Designing a minibinder against a RidA family protein

An exposed protein strand poses a mixed chemical problem: its backbone offers hydrogen bonds that demand precise alignment, while the side chains around it range from greasy to charged. The site on this target, a RidA family protein, is such a strand, with a loop and a stretch of helix beside it.

Target sequence: MSRITIITDGAPQPVGPYSQGIKAENLVFVSGQIALDPETGKLIDGDIKEQTQRALKNVESVLTAGNSSLDGAVKVTVYLSDIADFPIVNDVFGEFFSKQPPAREAVQVAGLPKGAKIEISAIGLARS

The starting design, a minibinder of 67 residues: SDEEEDEENIRILRALGGRISPLPGGFVEFPNEDFMVVIPIKEDDPEEILRQFRKRAVKVIKRQFFQ

Predicted starting complex, target first:
């Protein structure tokens, strides 16, 4: 059995009892990412577009650390503070996922950590 | 000194059984442990890549396991 904890300083450090990512066999599971600056650990002061970009970059960093990529993503879950933001999120996703977009779901939630506008988790397929 | 710090970081990583990958940006795998550490480095000098990698890898390992 292969289960490896992924640790990187290219994404925000965990602030609780969880891992940034787990590699199990050829699958990389990425913890939910909000728009934290990887160096400071603080939520960026940005609108939904900027926070979506930062969250996707954080997801990408963990995928890459596990030998995956955004192109290798097979499932993405999006949590929104306000579902009205979804069209903007969609536009940003089009910039980040240009080939084979992952399976995706998006839902509105009652609240997100640190007052974030968006949280994104992902599962990616690692290269052989 | 920086040399003394780097030597200590080498000892720590070696004690954990770390193996540095030749990939650009450098990373270390710990085949005898259940984790891997990846440090993305934007640097062209191989010696500076190793110094930065060892310093940052030890920092995140200490944070992860020793708080």
């Amino acid at each position: 059995m292969s289960r490896i904890t992924i640790i990187t300083d290219g994404a925000p450090q965990p602030v609780g009892p969880y891992s940034q990512g787990i590699k199990a066999e050829n699958l990389v599971f990425v913890s939910g990412q909000i728009a934290l600056d990887p160096e400071t650990g603080k939520l960026i002061d940005g609108d939904i577009k900027e926070q979506t970009q930062r969250a996707l970059k954080n997801v990408e960093s963990v995928l890459t650390a596990g030998n995956s990529s955004l192109d290798g993503a097979v499932k993405v879950t999006v949590y929104l503070s306000d579902i009205a933001d979804f069209p903007i999120v969609n536009d940003v996703f089009g910039e980040f996922f240009s080939k084979q977009p992952p399976a995706r779901e998006a839902v509105q939630v009652a609240g997100l950590p640190k007052g974030a506008k968006i949280e994104i988790s992902a599962i990616g397929l690692a290269r052989s | 000194s920086d040399e003394e710090e780097d030597e200590e970081n080498i000892r720590i990583l070696r004690a954990l059984g770390g193996r540095i990958s030749p990939l650009p940006g450098g990373f270390v795998e710990f085949p005898n442990e259940d984790f891997m550490v990846v440090i993305p480095i934007k640097e062209d000098d191989p010696e500076e890549i190793l110094r930065q990698f060892r310093k940052r890898a030890v920092k995140v390992i200490k944070r992860q396991f020793f708080q």

In this design, the binder's third strand lies along the target strand, pairing backbone to backbone with target T5 and I7. The binder's second helix reaches target I7, D9 and Q13. Nothing here is measured in a laboratory: the structures are computed, and each effect is judged by how a prediction model scores the interface.

Every substitution is made in the binder. Each candidate is compared with the working design, the best one so far, which at first is the starting design.

1. What does F35S + M36L + I39A do to the pairing strand? Binder F35 rests against target T5 and I7, and I39 against target D9. M36 touches target I4 and I6 while its backbone bonds to target T5 and I7. Prediction: The candidate scores far below the working design, and the model cannot place it reliably. Loss of nonpolar surface is a plausible cause, though no single substitution can be blamed.

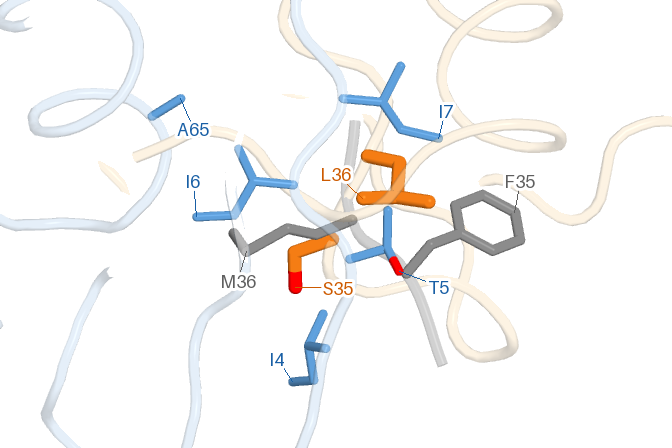
Overlay of M36L and F35S near target I4, T5, I6, I7 and A65, with old side chains gray, new ones orange and target residues blue. Here and below, any dashes link polar atoms that lie close in one sampled model; the text follows the consensus of the predictions, so the two can differ.

2. How does D34Q + F35V + R56M fare? Binder D34, in a loop, makes a backbone hydrogen bond with target T5, F35 covers target T5 and I7, and R56 on the second helix forms a salt bridge with target D9. Prediction: It is far inferior by the score, with no dependable bound arrangement. Valine offers less surface than phenylalanine and methionine cannot form a salt bridge, so either loss may contribute.

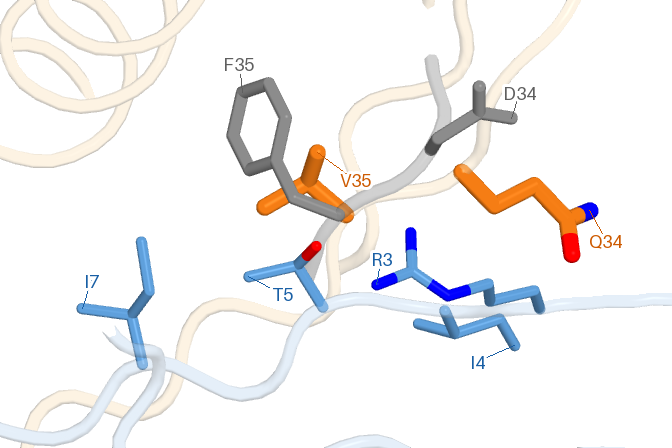
D34Q and F35V beside target R3, I4, T5 and I7.

3. What follows from I39N alone, which puts a polar amide where the strand's isoleucine leans on target D9? Prediction: By the model, this candidate is much less likely to bind, and its position on the target is uncertain. Although the target neighbor is charged, isoleucine may suit this spot because its branched, nonpolar side chain favors a strand conformation.

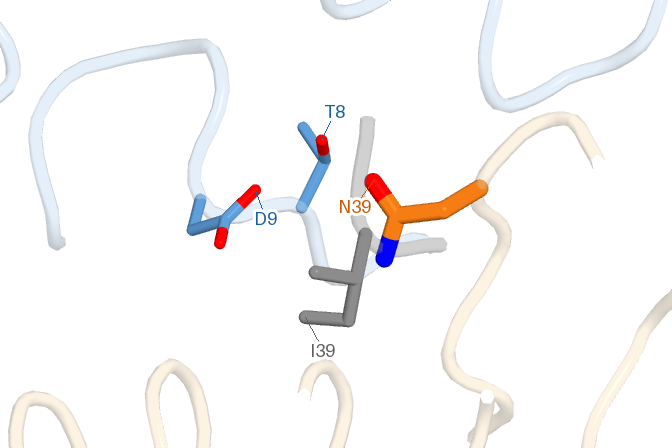
I39N with target T8 and D9.

4. What happens with R56K, which keeps the positive charge of the helix residue paired with target D9? Prediction: The candidate falls far below the working design in score, and no trustworthy complex emerges. Charge alone appears insufficient. Arginine's longer reach and its flat group of hydrogen bond donors may both matter.

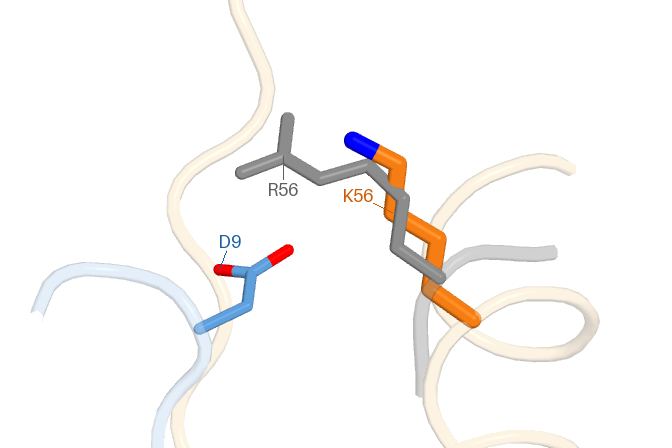
R56K with target D9.

5. How does the interface respond to D34Y + V37K + Q64Y? Binder D34 bonds to the backbone of target T5, while V37 on the strand and Q64 on the second helix both touch target I7. Prediction: Binding is far less likely, by the model, which settles on no clear placement. A charged lysine beside the greasy target I7 could be costly, but the two tyrosines may share responsibility.

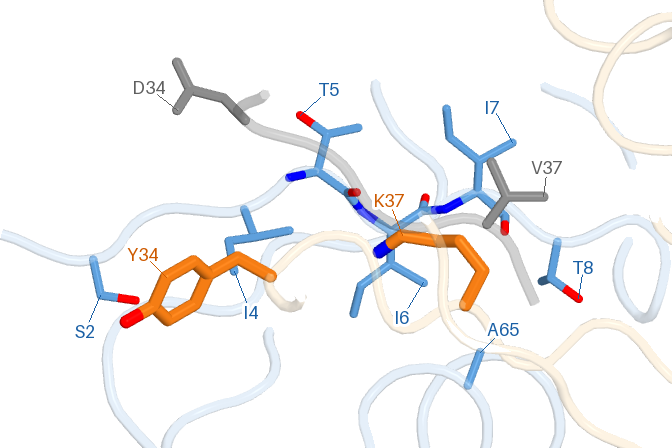
Overlay of D34Y and V37K along target I4 to T8, with target A65.

6. What is the effect of P40S, at a strand proline that sits against target G10? Prediction: The result is far inferior by the score, and the binding geometry is unresolved. Proline restricts the backbone, so the more flexible serine may loosen this end of the pairing strand.

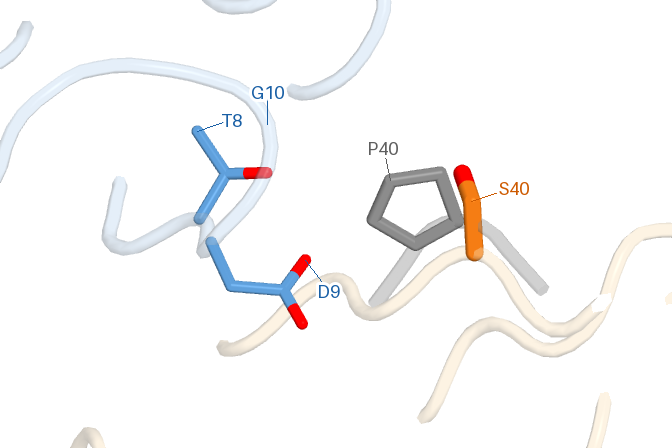
P40S near target T8, D9 and G10.

7. What comes of exchanging nonpolar side chains in V38A + I39L + V60F? Binder V38 touches target A65 and bonds through its backbone to target I7 and T8. I39 meets target D9, and V60 on the second helix meets target I7. Prediction: This set scores far below the working design and cannot be positioned with confidence. Shape probably matters as well as greasiness, though the three effects cannot be separated.

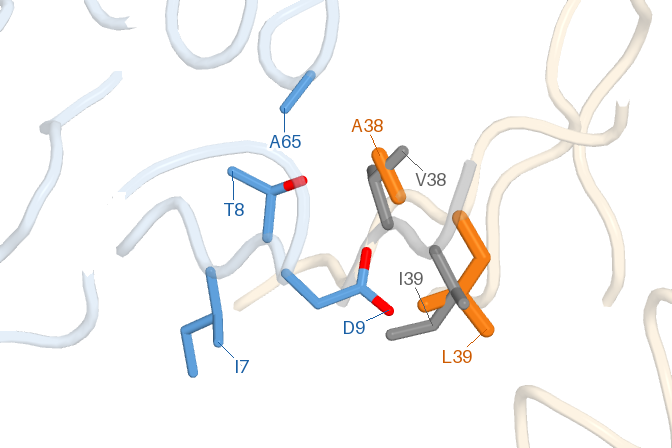
V38A and I39L near target I7, T8, D9 and A65.

8. What does Q52R do, adding positive charge at a second-helix position that has no consistent contact with the target? Prediction: The model rates it much less likely to bind and gives no reliable picture of the complex. The contacts do not explain this result.

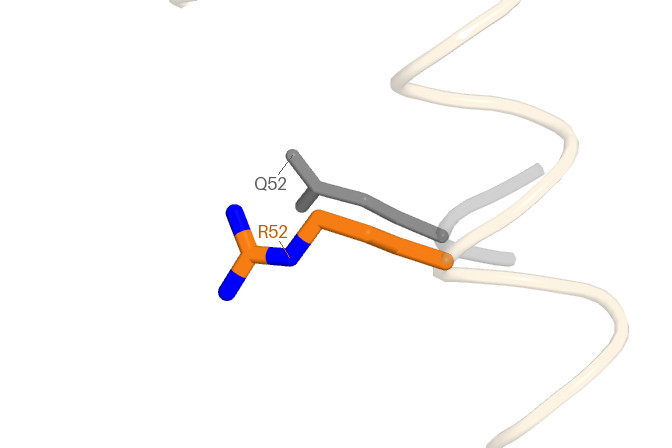
Overlay of Q52R, with no target residue close enough to draw.

9. What does F27R do, adding positive charge at a second-strand position that also lacks a consistent contact with the target? Prediction: The candidate is far superior by the score, and F27R enters the working design. R27 donates a hydrogen bond to the backbone of target T64, in the helix beside the paired strand. Its long, polar-tipped side chain probably supplies an extra anchor that phenylalanine cannot.

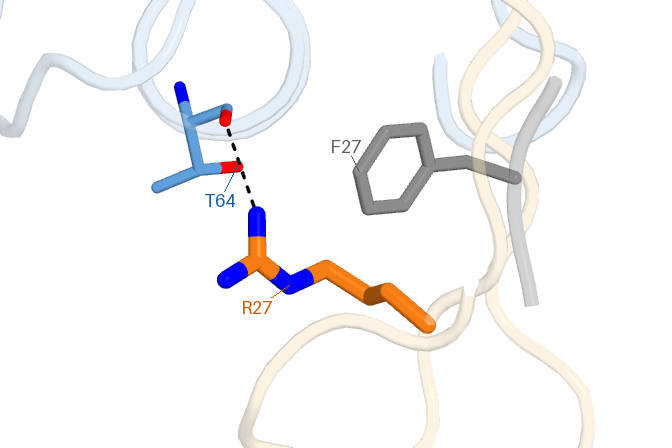
Overlay of F27R with target T64.

10. With R27 in place, how does S21E fare, on the first strand, where serine makes no lasting contact with the target? Prediction: It scores below the working design and is set aside. E21 does not engage the target either. Binder V60 gains a contact with target D9, but that offers no clear reason for the decline.

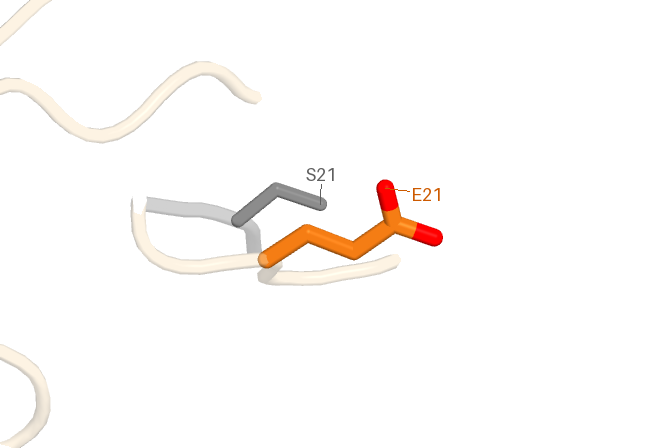
S21E, with no target residue close enough to draw.

11. What happens when the same substitution comes as part of S21E + P31L + F65W? Neither S21 nor the second-strand P31 holds a contact with the target, while F65 on the second helix lies against target I7. Prediction: The combination scores above the working design, and all three substitutions are carried forward. W65 spans target T5 and I7, L31 grazes target I4, and E21 still has no target partner. Binder Q64 gains hydrogen bonds to target Q13 and Q20 and a contact with target P14, while P40 leaves target G10. The broader tryptophan ring and the new polar contacts may explain the gain. Since S21E alone is inferior, the benefit probably involves P31L, F65W or both.

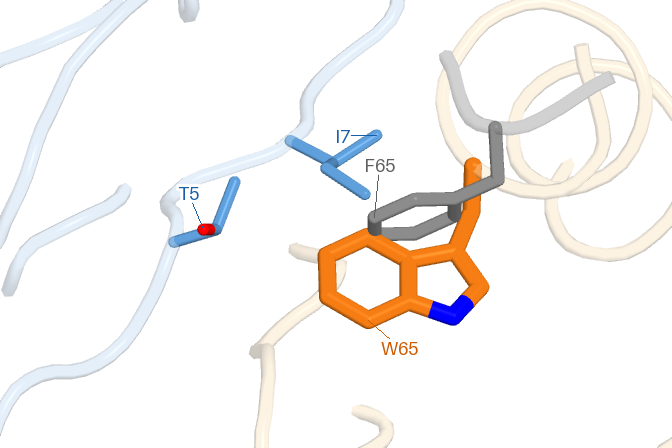
F65W beside target T5 and I7.

12. How does this working design respond to R56E, which reverses the charge of the residue bridging to target D9? Prediction: By the model, the candidate is far less likely to bind. E56 puts a negative charge close to that of target D9, so repulsion probably adds to the cost of losing the salt bridge.

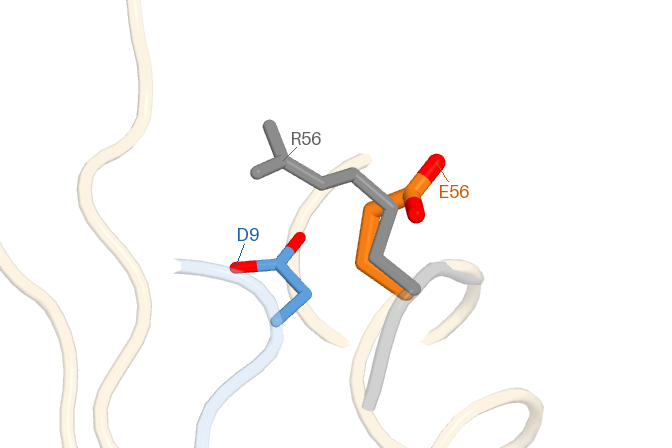
R56E with target D9.

13. What results from I39Y, which places a ring and a hydroxyl where isoleucine meets target D9? Prediction: It is far inferior by the score. Y39 keeps the contact and adds hydrogen bonds to target D9, including its backbone. Binder L31 and M36 also gain packing against target I4 and K23, respectively. However, R27 leaves target T64 to bond with target N67, and V38 loses its backbone pairing with target I7. The new contacts seem not to compensate for disturbing the strand and its neighboring anchor.

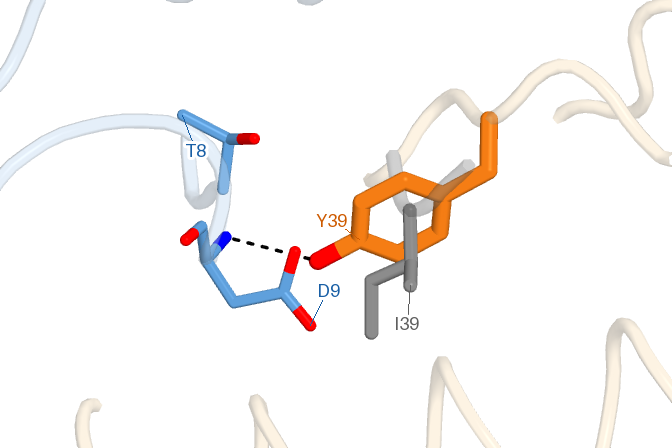
I39Y with target T8 and D9.

14. What about R56N, a neutral amide in place of the arginine that pairs with target D9? Prediction: This candidate lands far below the working design in score. The short N56 only brushes target D9. Together with the lysine and glutamate results, this suggests that the position needs arginine's combination of charge, length and shape.

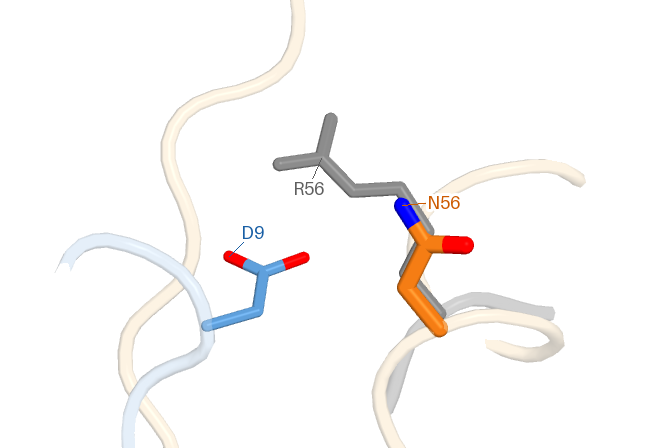
R56N with target D9.

15. How does V38I + P40W + Q64A compare? Binder V38 bonds to target I7 and T8 and touches target A65, and P40 now has no regular target partner. Q64 lies against target I7, P14 and Q20 and hydrogen bonds to target Q13 and Q20. Prediction: The model finds binding much less likely. I38 preserves valine's contacts, and W40 settles against target T64 and A65 while R27 loses its hold on target T64. A64 retains only target I7. Tryptophan may displace the arginine, and alanine cannot replace glutamine's hydrogen bonds, but neither effect is isolated.

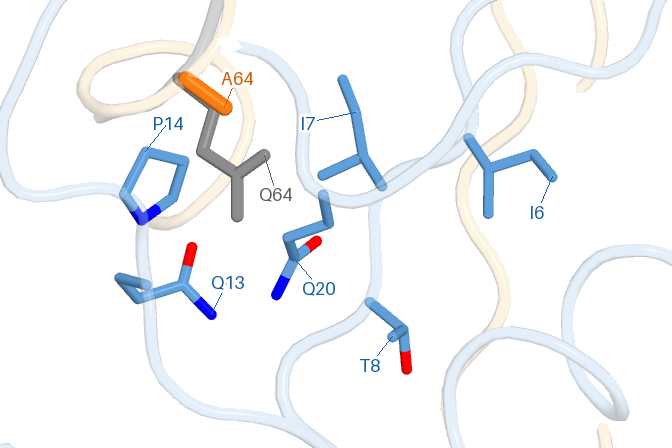
Q64A among target I7, Q13, P14 and Q20.

16. What does V60A do, shrinking a helix side chain that touches target I7 and D9? Prediction: The score is about level, and the working design keeps V60. A60 makes only glancing contact with target I7, which suggests that valine's packing here contributes little.

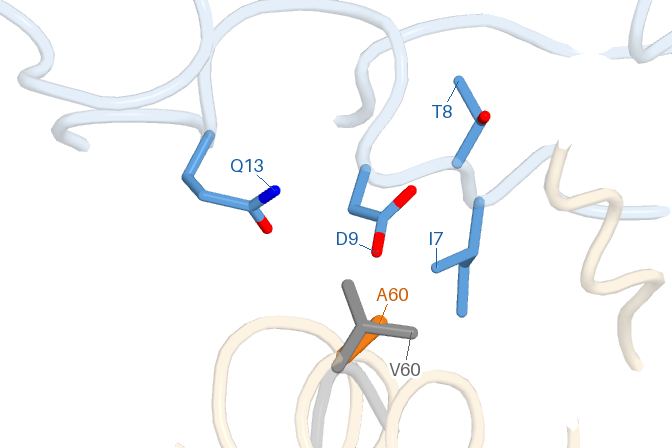
V60A near target I7, T8, D9 and Q13.

17. What does V60I do, enlarging that same side chain beside target I7 and D9? Prediction: It is inferior by the score, so V60 stays. I60 keeps both contacts and also reaches target T8. Space may be limited here, a reading consistent with alanine being tolerated and with the low score of the candidate containing V60F.

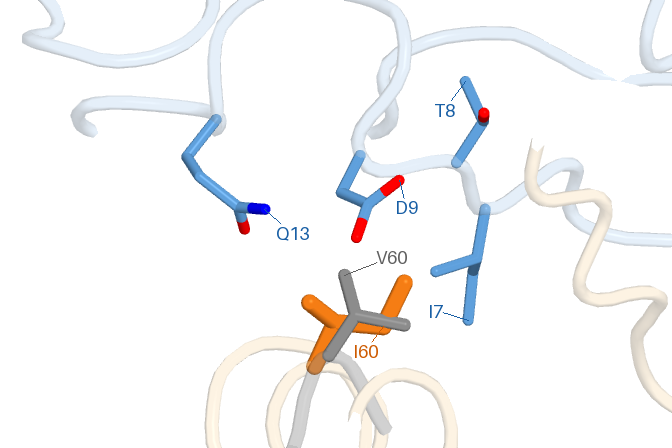
V60I near target I7, T8, D9 and Q13.

The best design overall is candidate 11, which carries S21E + F27R + P31L + F65W relative to the start. It scores far above the starting design, and its interface is predicted with confidence.

Final sequence: SDEEEDEENIRILRALGGRIEPLPGGRVEFLNEDFMVVIPIKEDDPEEILRQFRKRAVKVIKRQWFQ

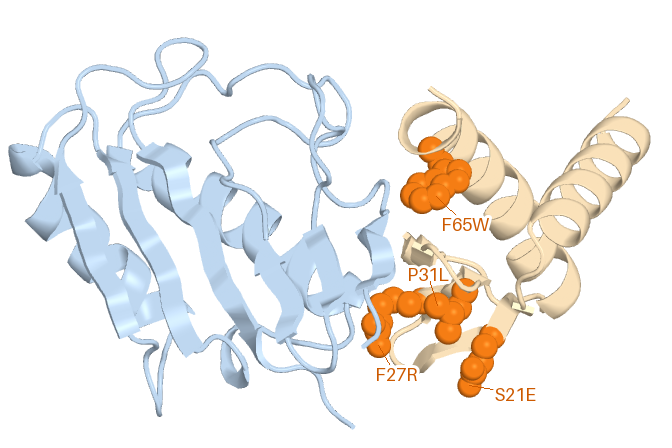
The whole final complex, with the target pale blue, the binder pale orange and the side chains at S21E, F27R, P31L and F65W as orange spheres.

The predictions favor a binder that pairs its backbone with target T5 and I7 through positions 34, 36 and 38, and lines that strand with nonpolar side chains: F35, M36, V37, V38 and I39. Single substitutions support keeping I39 and the rigid P40, while the evidence for the other strand positions comes from contacts and combined changes.

Around the strand, the model favors an arginine at 27 to reach the backbone of target T64, and another at 56 to pair with target D9. The best design also has a broad aromatic side chain at 65 over target T5 and I7, and a glutamine at 64 bonding to target Q13 and Q20, although neither position is tested alone. Position 60 does best with a small side chain, valine or alanine.

The predictions argue against replacing R56, even with lysine, and against asparagine or tyrosine at 39, extra bulk at 60 and, for reasons the contacts leave open, arginine at 52. They also disfavor new contacts that come at the expense of the backbone pairing or of R27's bond to target T64.